# Nanobody mutations at the interface with RelE

The target was the bacterial addiction module toxin RelE.

Target sequence: MPCTVTIDPNKYIQRFFGKHSQLEADIRHNIQHTLPEIIEHRPHKIKPAYHLKRGNRTILEYKIVVGSHNFRAAYTQDGEQVELFYITSTTIKREFVKELAGTTLVD

Starting nanobody sequence: QLQLVESGGGLVQAGGSMRLSCAASGFTGDYITGWHRQAPGKQRELVAKIFNGIALYDDSVKGRFTISRDNTKNTVYLQMNSLKVEDTAVYYCAAEIFDEAGERTYWGQGTQVTVSS

Every structure and binding outcome described here was predicted by computation, and none was measured in an experiment.

## CDR2 and the target surface around Pro43, Thr58 and Gln77

Upon the binder mutation Asn52Leu (numbering is sequential along each chain), the complex was predicted to form far less readily than with the starting design. In CDR2, Asn52 had hydrogen-bonded to target Thr58. A leucine side chain cannot do that, but the variant had no reliable pose to show what had happened. The starting design remained the baseline, meaning the best design so far, on which each step was built.

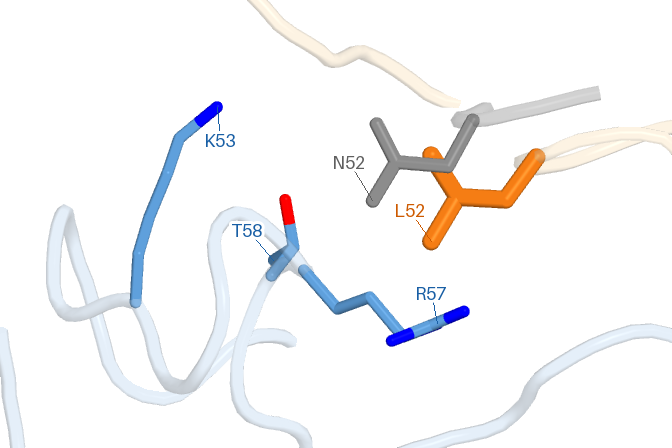
Asn52Leu beside target Lys53, Arg57 and Thr58, with the old side chain in gray, the new one in orange and target residues in blue. Each close-up shows one of several predicted models, with close polar atoms joined by dashes; the text follows the consensus of the predictions, so the two can differ.

If tested, Leu56Phe was expected to come out behind the baseline. Binder Leu56 had rested against target Pro43 and Ile46. The ring kept both and reached target Ile39 and Gln77, while binder Glu103 gained a salt bridge to target Lys47. These added contacts did not explain the loss: touching more of a target need not mean fitting it better.

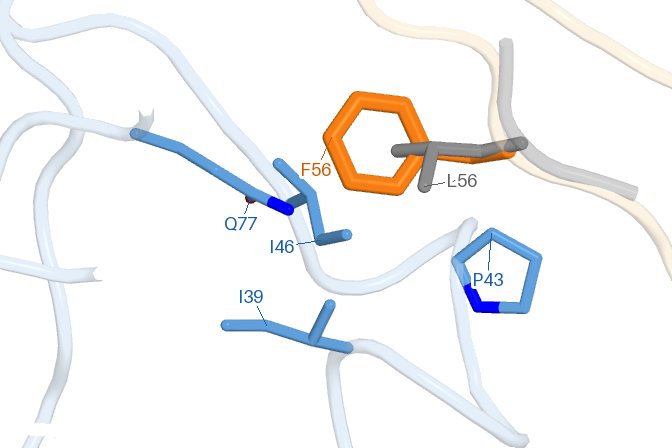
Leu56Phe with target Ile39, Pro43, Ile46 and Gln77.

Lys49Ile was predicted to give a far looser binder. Binder Lys49 had donated hydrogen bonds to the target backbone at Pro43 and Ile46. Isoleucine only grazed Pro43, and binder Leu56 lost its contact with Ile46. Backbone carbonyls near the end of a helix often suit a lysine amine, which probably explains why a shorter, nonpolar side chain could not stand in.

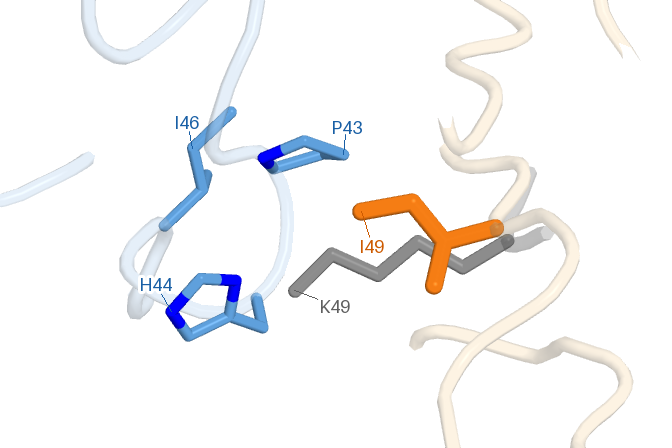
Lys49Ile with target Pro43, His44 and Ile46.

The modelled grip of the Ile54His variant loosened sharply. Binder Ile54 had lain against Gln77, on a target strand. Histidine kept that contact and added a hydrogen bond, but binder Glu103 lost its salt bridge to target Lys93. The new bond may not have repaid the cost of taking a polar ring out of water.

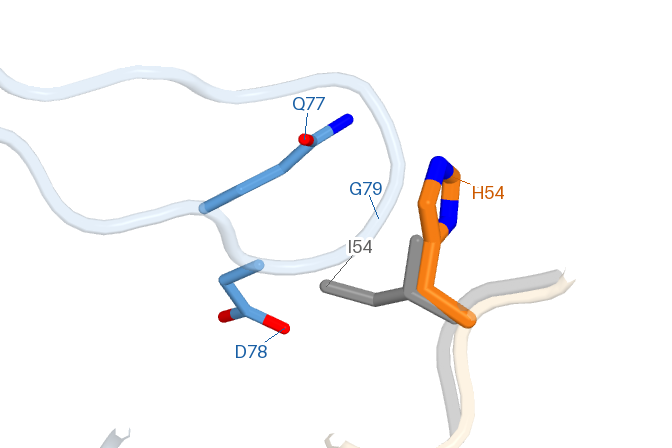
Ile54His with target Gln77, Asp78 and Gly79.

Upon Lys49Val/Asn52Tyr/Ile54Leu/Asp58Trp, the complex was predicted to form far less readily. These CDR2 mutations replaced the hydrogen-bonding side chains at 49 and 52, the isoleucine against target Gln77, and an aspartate that had skimmed target Pro43. No dependable pose emerged. Losing Lys49 was a plausible cause, though this step could not isolate it.

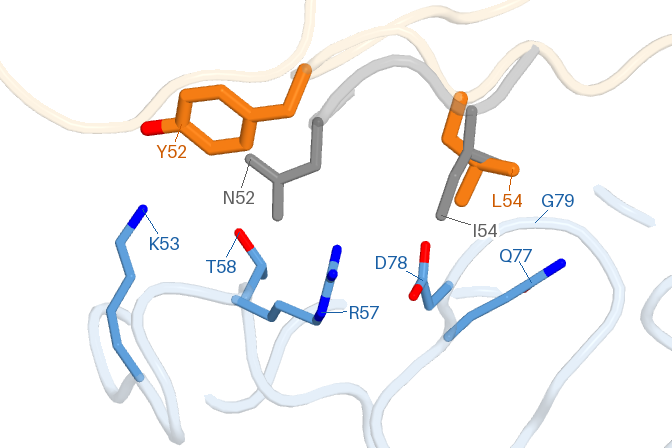
Asn52Tyr and Ile54Leu, laid onto the earlier design's pose, with target Lys53, Arg57, Thr58 and Gln77.

In a test, Phe51Tyr/Asn52Leu/Leu56Phe/Phe98Met would be expected to fall far behind the baseline. Binder Phe51 had leaned on target Leu60, and Phe98 in CDR3 on target Pro48 and Tyr50. The variant could not be placed with confidence. Asn52Leu and Leu56Phe had each been unfavorable alone, so little could be inferred about the other two mutations.

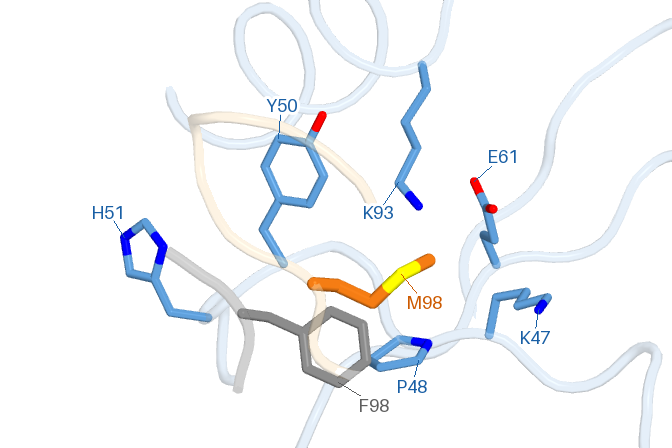
Phe98Met with target Lys47, Pro48, Tyr50, His51, Glu61 and Lys93.

Tyr57Asp was predicted to bind about on par with the baseline. Both side chains only brushed target Glu40 and Pro43. In the binder's framework, Lys62 traded its salt bridge with target Glu40 for a packing contact. The tyrosine ring apparently contributed little at this edge, and with no gain the mutation was left behind.

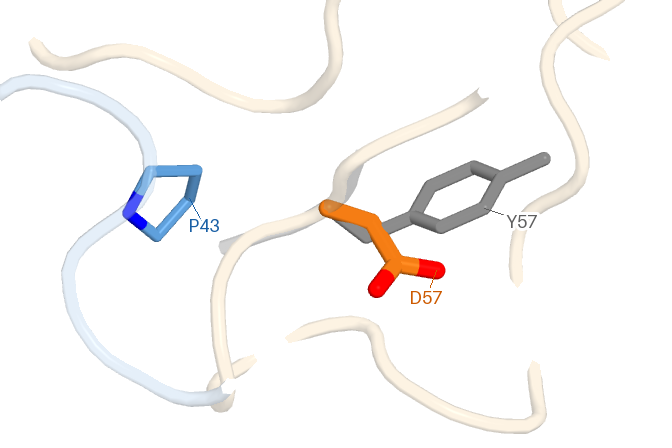
Tyr57Asp beside target Pro43.

With Phe51Trp, the computed grip on the target loosened greatly. The larger ring kept phenylalanine's contact with target Leu60 and extended to target Ile46. The contacts alone gave no reason for the drop, although an indole may have been too bulky to sit comfortably on this nonpolar patch.

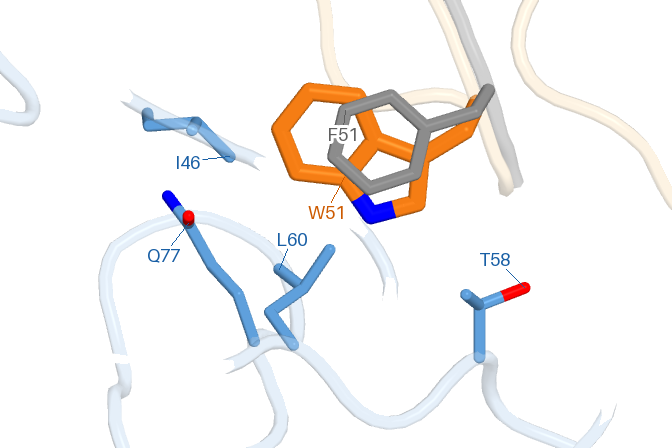
Phe51Trp with target Ile46, Thr58, Leu60 and Gln77.

Upon Asp30Gly/Asn52His/Tyr57Trp/Phe98Val, the modelled complex formed far less readily. Glycine removed the CDR1 carboxylate that had paired with target Lys53, and valine removed the ring that had met target Pro48 and Tyr50. Binder positions 52 and 57 both grew larger. Without a trustworthy pose, and with the mutations made together, none could be singled out.

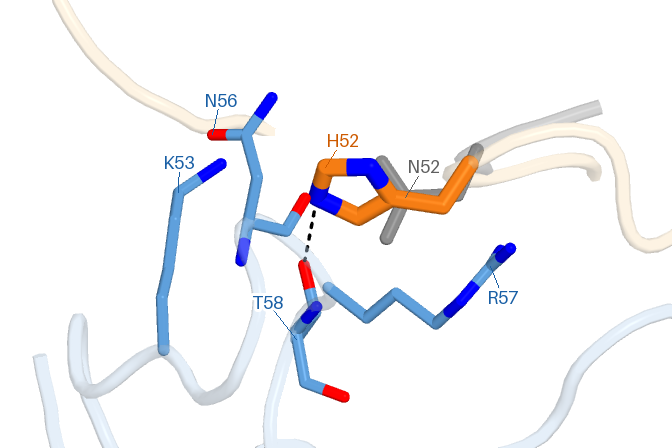
Asn52His with target Lys53, Asn56, Arg57 and Thr58.

If tested, Asn52Gly was expected to come out level with the baseline. Glycine gave up the hydrogen bond to target Thr58 and scarcely reached that residue, while binder Glu103 gained a salt bridge to target Lys47. The hydrogen bond therefore seemed dispensable, suggesting that the earlier trouble with leucine lay in what it added. The starting design remained the baseline.

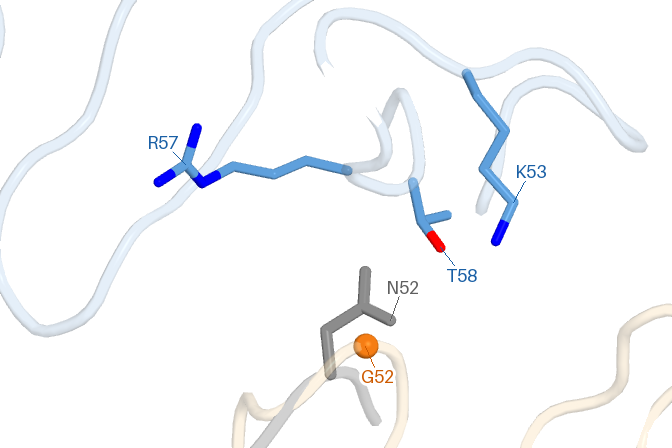
Asn52Gly with target Lys53, Arg57 and Thr58.

## CDR3 and CDR2 along the target's loops

Phe98Tyr was predicted to give a tighter binder, and it became the baseline. Tyrosine preserved the ring's contacts with target Pro48 and Tyr50 and also lay against target Lys47. Elsewhere, binder Phe51 reached target Ile46, and binder Glu103 formed a salt bridge with Lys47. A ring with a polar tip plausibly suited a loop that mixes nonpolar surface with charge.

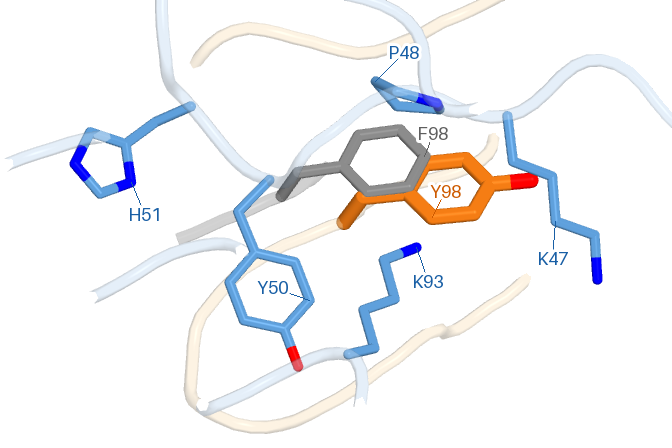
Phe98Tyr with target Lys47, Pro48, Tyr50, His51 and Lys93.

The predicted grip of the Leu56Tyr variant neither tightened nor loosened, so Leu56 stayed. Tyrosine retained the contacts with target Pro43 and Ile46, and both touched and hydrogen-bonded to target Gln77. Since phenylalanine had been unfavorable here, the hydroxyl may have offset the cost of accommodating a ring.

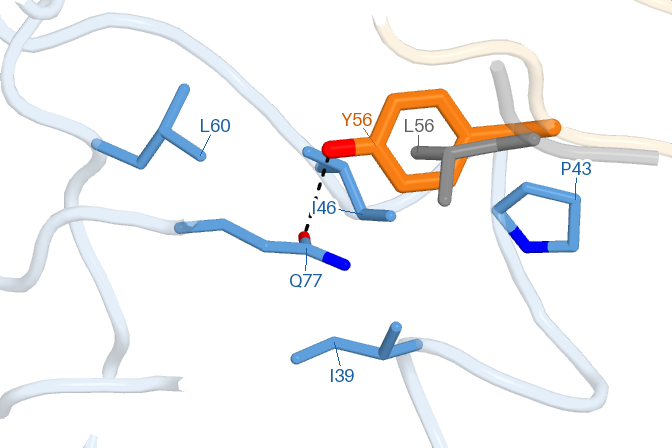
Leu56Tyr with target Ile39, Pro43, Ile46, Leu60 and Gln77.

Upon Phe51Leu/Glu96Asp/Tyr98Trp/Thr105Asp, the complex was computed to form far less readily. Binder Leu51 kept target Leu60 but lost Ile46, and Trp98 met the same target residues as tyrosine had. Binder positions 96 and 105 made no lasting target contact before or after. Such modest differences did not account for so large a drop; an effect on the shape of CDR3 was one possibility.

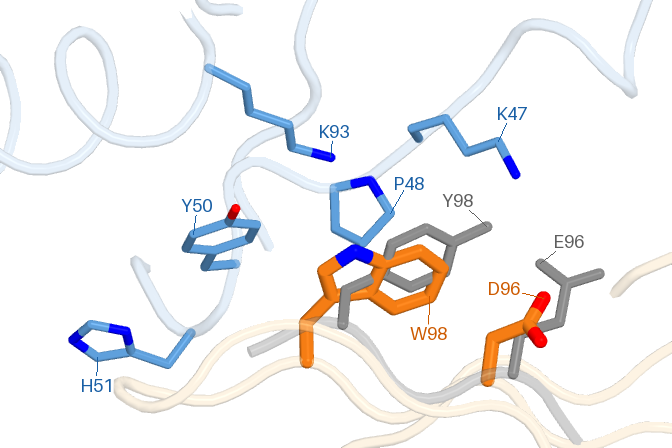
Tyr98Trp and Glu96Asp with target Lys47, Pro48, Tyr50, His51 and Lys93.

Put to a test, Tyr57Arg would be expected to trail the baseline. Like tyrosine, arginine made only glancing contact with target Glu40 and Pro43, and no salt bridge appeared despite the opposite charges. The contacts left unexplained why aspartate had been tolerated here and arginine was not.

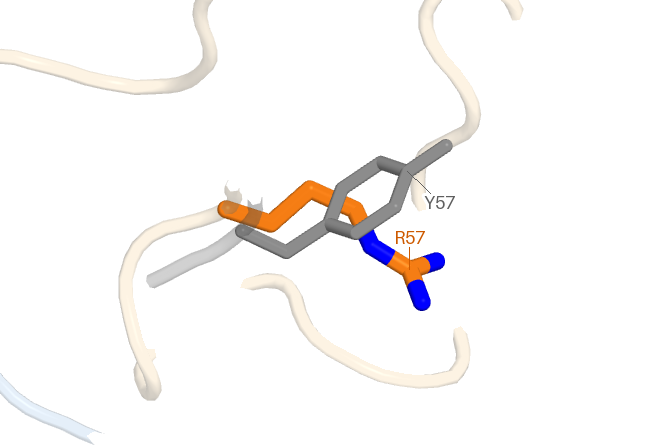
Tyr57Arg, with no target residue close enough to be drawn.

Asn52Trp was predicted to bind more loosely than the baseline, in which Asn52 hydrogen-bonded to target Thr58 and to the target backbone at Asn56 and Thr58. Tryptophan lost these bonds and merely skimmed target Lys53 and Thr58. This polar loop seemed to accept asparagine or glycine more easily than a hydrophobic side chain. Size alone was an unlikely explanation, since the smaller leucine had caused the larger setback.

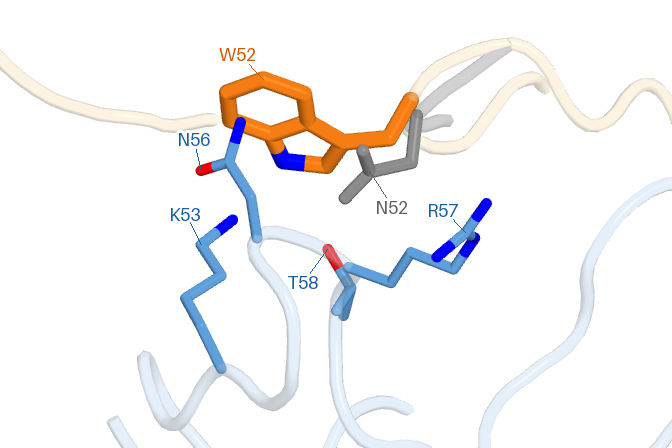
Asn52Trp with target Lys53, Asn56, Arg57 and Thr58.

## CDR3 beside target Tyr50 and His51

The modelled grip of the Asp99Ser variant was about unchanged, and the mutation was not kept. Binder Asp99 had lightly touched target Tyr50, whereas Ser99 hydrogen-bonded through its backbone to target His51, against which binder Glu100 also settled. In exchange, binder Phe51 lost target Ile46, and binder Tyr98 and Glu103 lost target Lys47. The gains and losses may have cancelled.

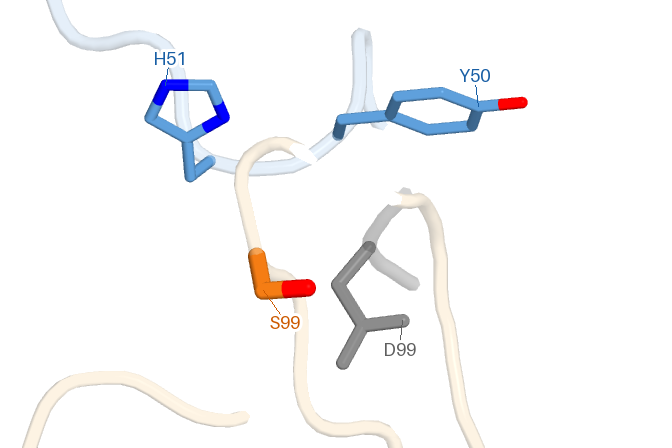
Asp99Ser with target Tyr50 and His51.

Upon Asp99Phe, the complex was predicted to form more readily, and this mutation joined Phe98Tyr in the baseline. Phe99 made the same backbone hydrogen bond to target His51 as serine had, with the same gains and losses elsewhere. The contacts thus did not explain its advantage, which might have come from an influence on the conformation of the binder's loop.

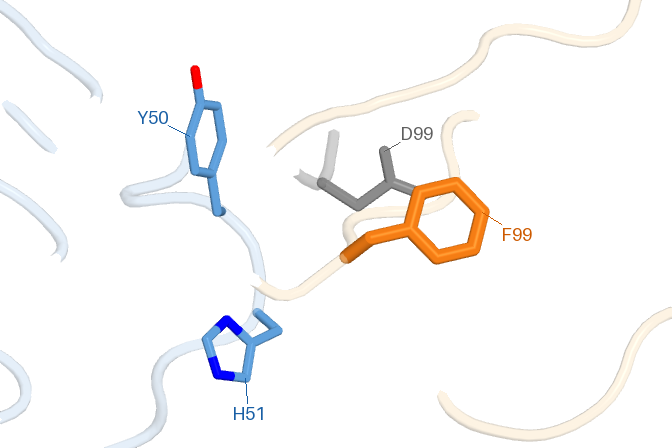
Asp99Phe with target Tyr50 and His51.

## The target surface around Ile46, Pro48 and Leu60

If tested, Phe51Tyr/Ile54Trp/Phe99Glu/Glu100Asp was expected to come out far behind the baseline. The binder shifted on the target. Its residue 51 moved from target Leu60 to Pro48 and Tyr50, and residue 54 left target Gln77 for Ile46, Pro48, Thr58 and Leu60. Binder Glu99 had no stable contact, while Asp100 exchanged packing against target His51 for a salt bridge to Arg94.

Unmutated residues were affected too. Binder Lys49 switched a hydrogen bond from the backbone of target Pro43 to that of His44 and approached the like-charged target Lys47, which now paired with binder Glu96. Binder Asp30 lost target Lys53 altogether. The new contacts apparently could not make up for the disturbed arrangement.

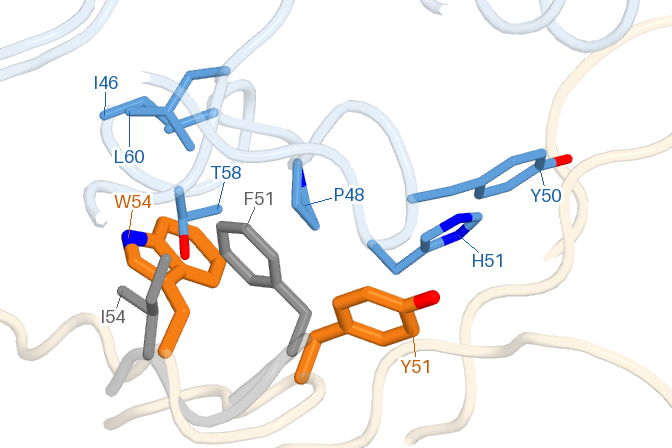
Ile54Trp and Phe51Tyr, with the old binder laid onto the new pose, beside target Ile46, Pro48, Tyr50, His51, Thr58 and Leu60.

Ile32Phe/Phe51Leu/Ile54Leu/Phe99Thr was predicted to give a tighter binder, and all four mutations were carried forward. In CDR1, Ile32 had touched only target Pro48, whereas Phe32 spanned Ile46, Pro48 and Leu60. Binder residue 51 moved from target Leu60 to Pro48 and Thr58, and Leu54 stayed against target Gln77. Binder Thr99 gave up the bond to target His51 and just grazed Tyr50.

Binder Asn52 moved its backbone partner from target Thr58 to Asn56, and binder Tyr98 and Glu103 regained target Lys47. Tyr98 lost target Tyr50, and binder Asp30 kept only its salt bridge with target Lys53. A larger residue at 32 and a smaller one at 51 may have shared the nonpolar patch better, but no variant isolated either change, and Phe51Leu had also appeared in an unfavorable combination.

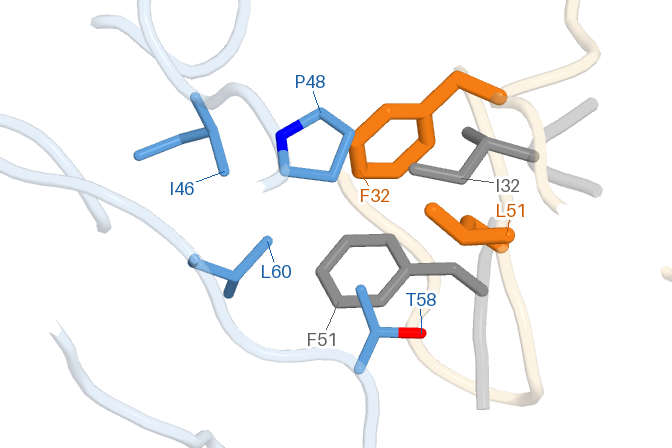
Ile32Phe and Phe51Leu with target Ile46, Pro48, Thr58 and Leu60.

## The interface as a whole

The best design of the series differed from the start by Ile32Phe/Phe51Leu/Ile54Leu/Phe98Tyr/Asp99Thr. It was predicted to bind far better than the starting nanobody, with a confidently modelled interface.

Final sequence: QLQLVESGGGLVQAGGSMRLSCAASGFTGDYFTGWHRQAPGKQRELVAKILNGLALYDDSVKGRFTISRDNTKNTVYLQMNSLKVEDTAVYYCAAEIYTEAGERTYWGQGTQVTVSS

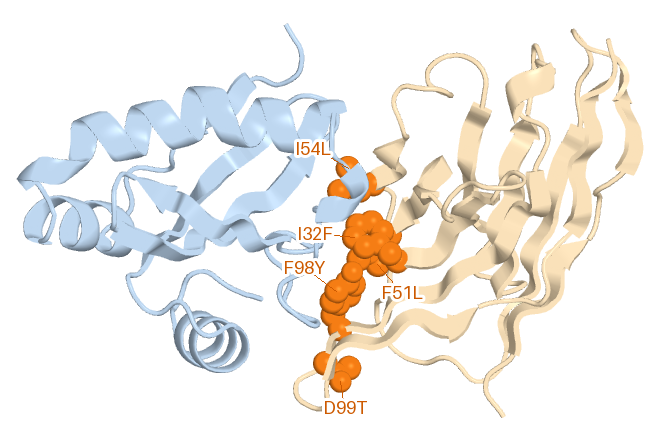
The whole final complex, with the target in pale blue, the binder in pale orange and the side chains that differ from the start as orange spheres.

Against this target, the predictions favored nonpolar cover for Ile46, Pro48 and Leu60, supplied in the best design by binder Phe32 with Leu51 beside it. They also favored aliphatic binder residues nearby: Leu56 against target Pro43 and Ile46, and leucine or isoleucine at 54 against target Gln77. At binder position 98, tyrosine was preferred to phenylalanine and lay along target Lys47 and Pro48.

Among polar contacts, the clearest predicted need was for binder Lys49 to bond to the target backbone at Pro43 and Ile46. Salt bridges joined binder Asp30 to target Lys53, binder Lys62 to target Glu40, and binder Glu103 to target Lys47 and Lys93. Binder Leu46, Asp59 and Glu100 added contacts with the target's helices. Apart from Lys49, none of these residues was mutated alone, so their individual worth remained uncertain.

The predictions favored keeping binder position 52 as asparagine or glycine, and avoiding leucine or tryptophan there. They also weighed against a nonpolar replacement for Lys49, tryptophan at 51, histidine at 54, phenylalanine at 56 and arginine at 57. Several of those mutations added contacts, so the target appeared to reward a side chain's shape and polarity more than its reach.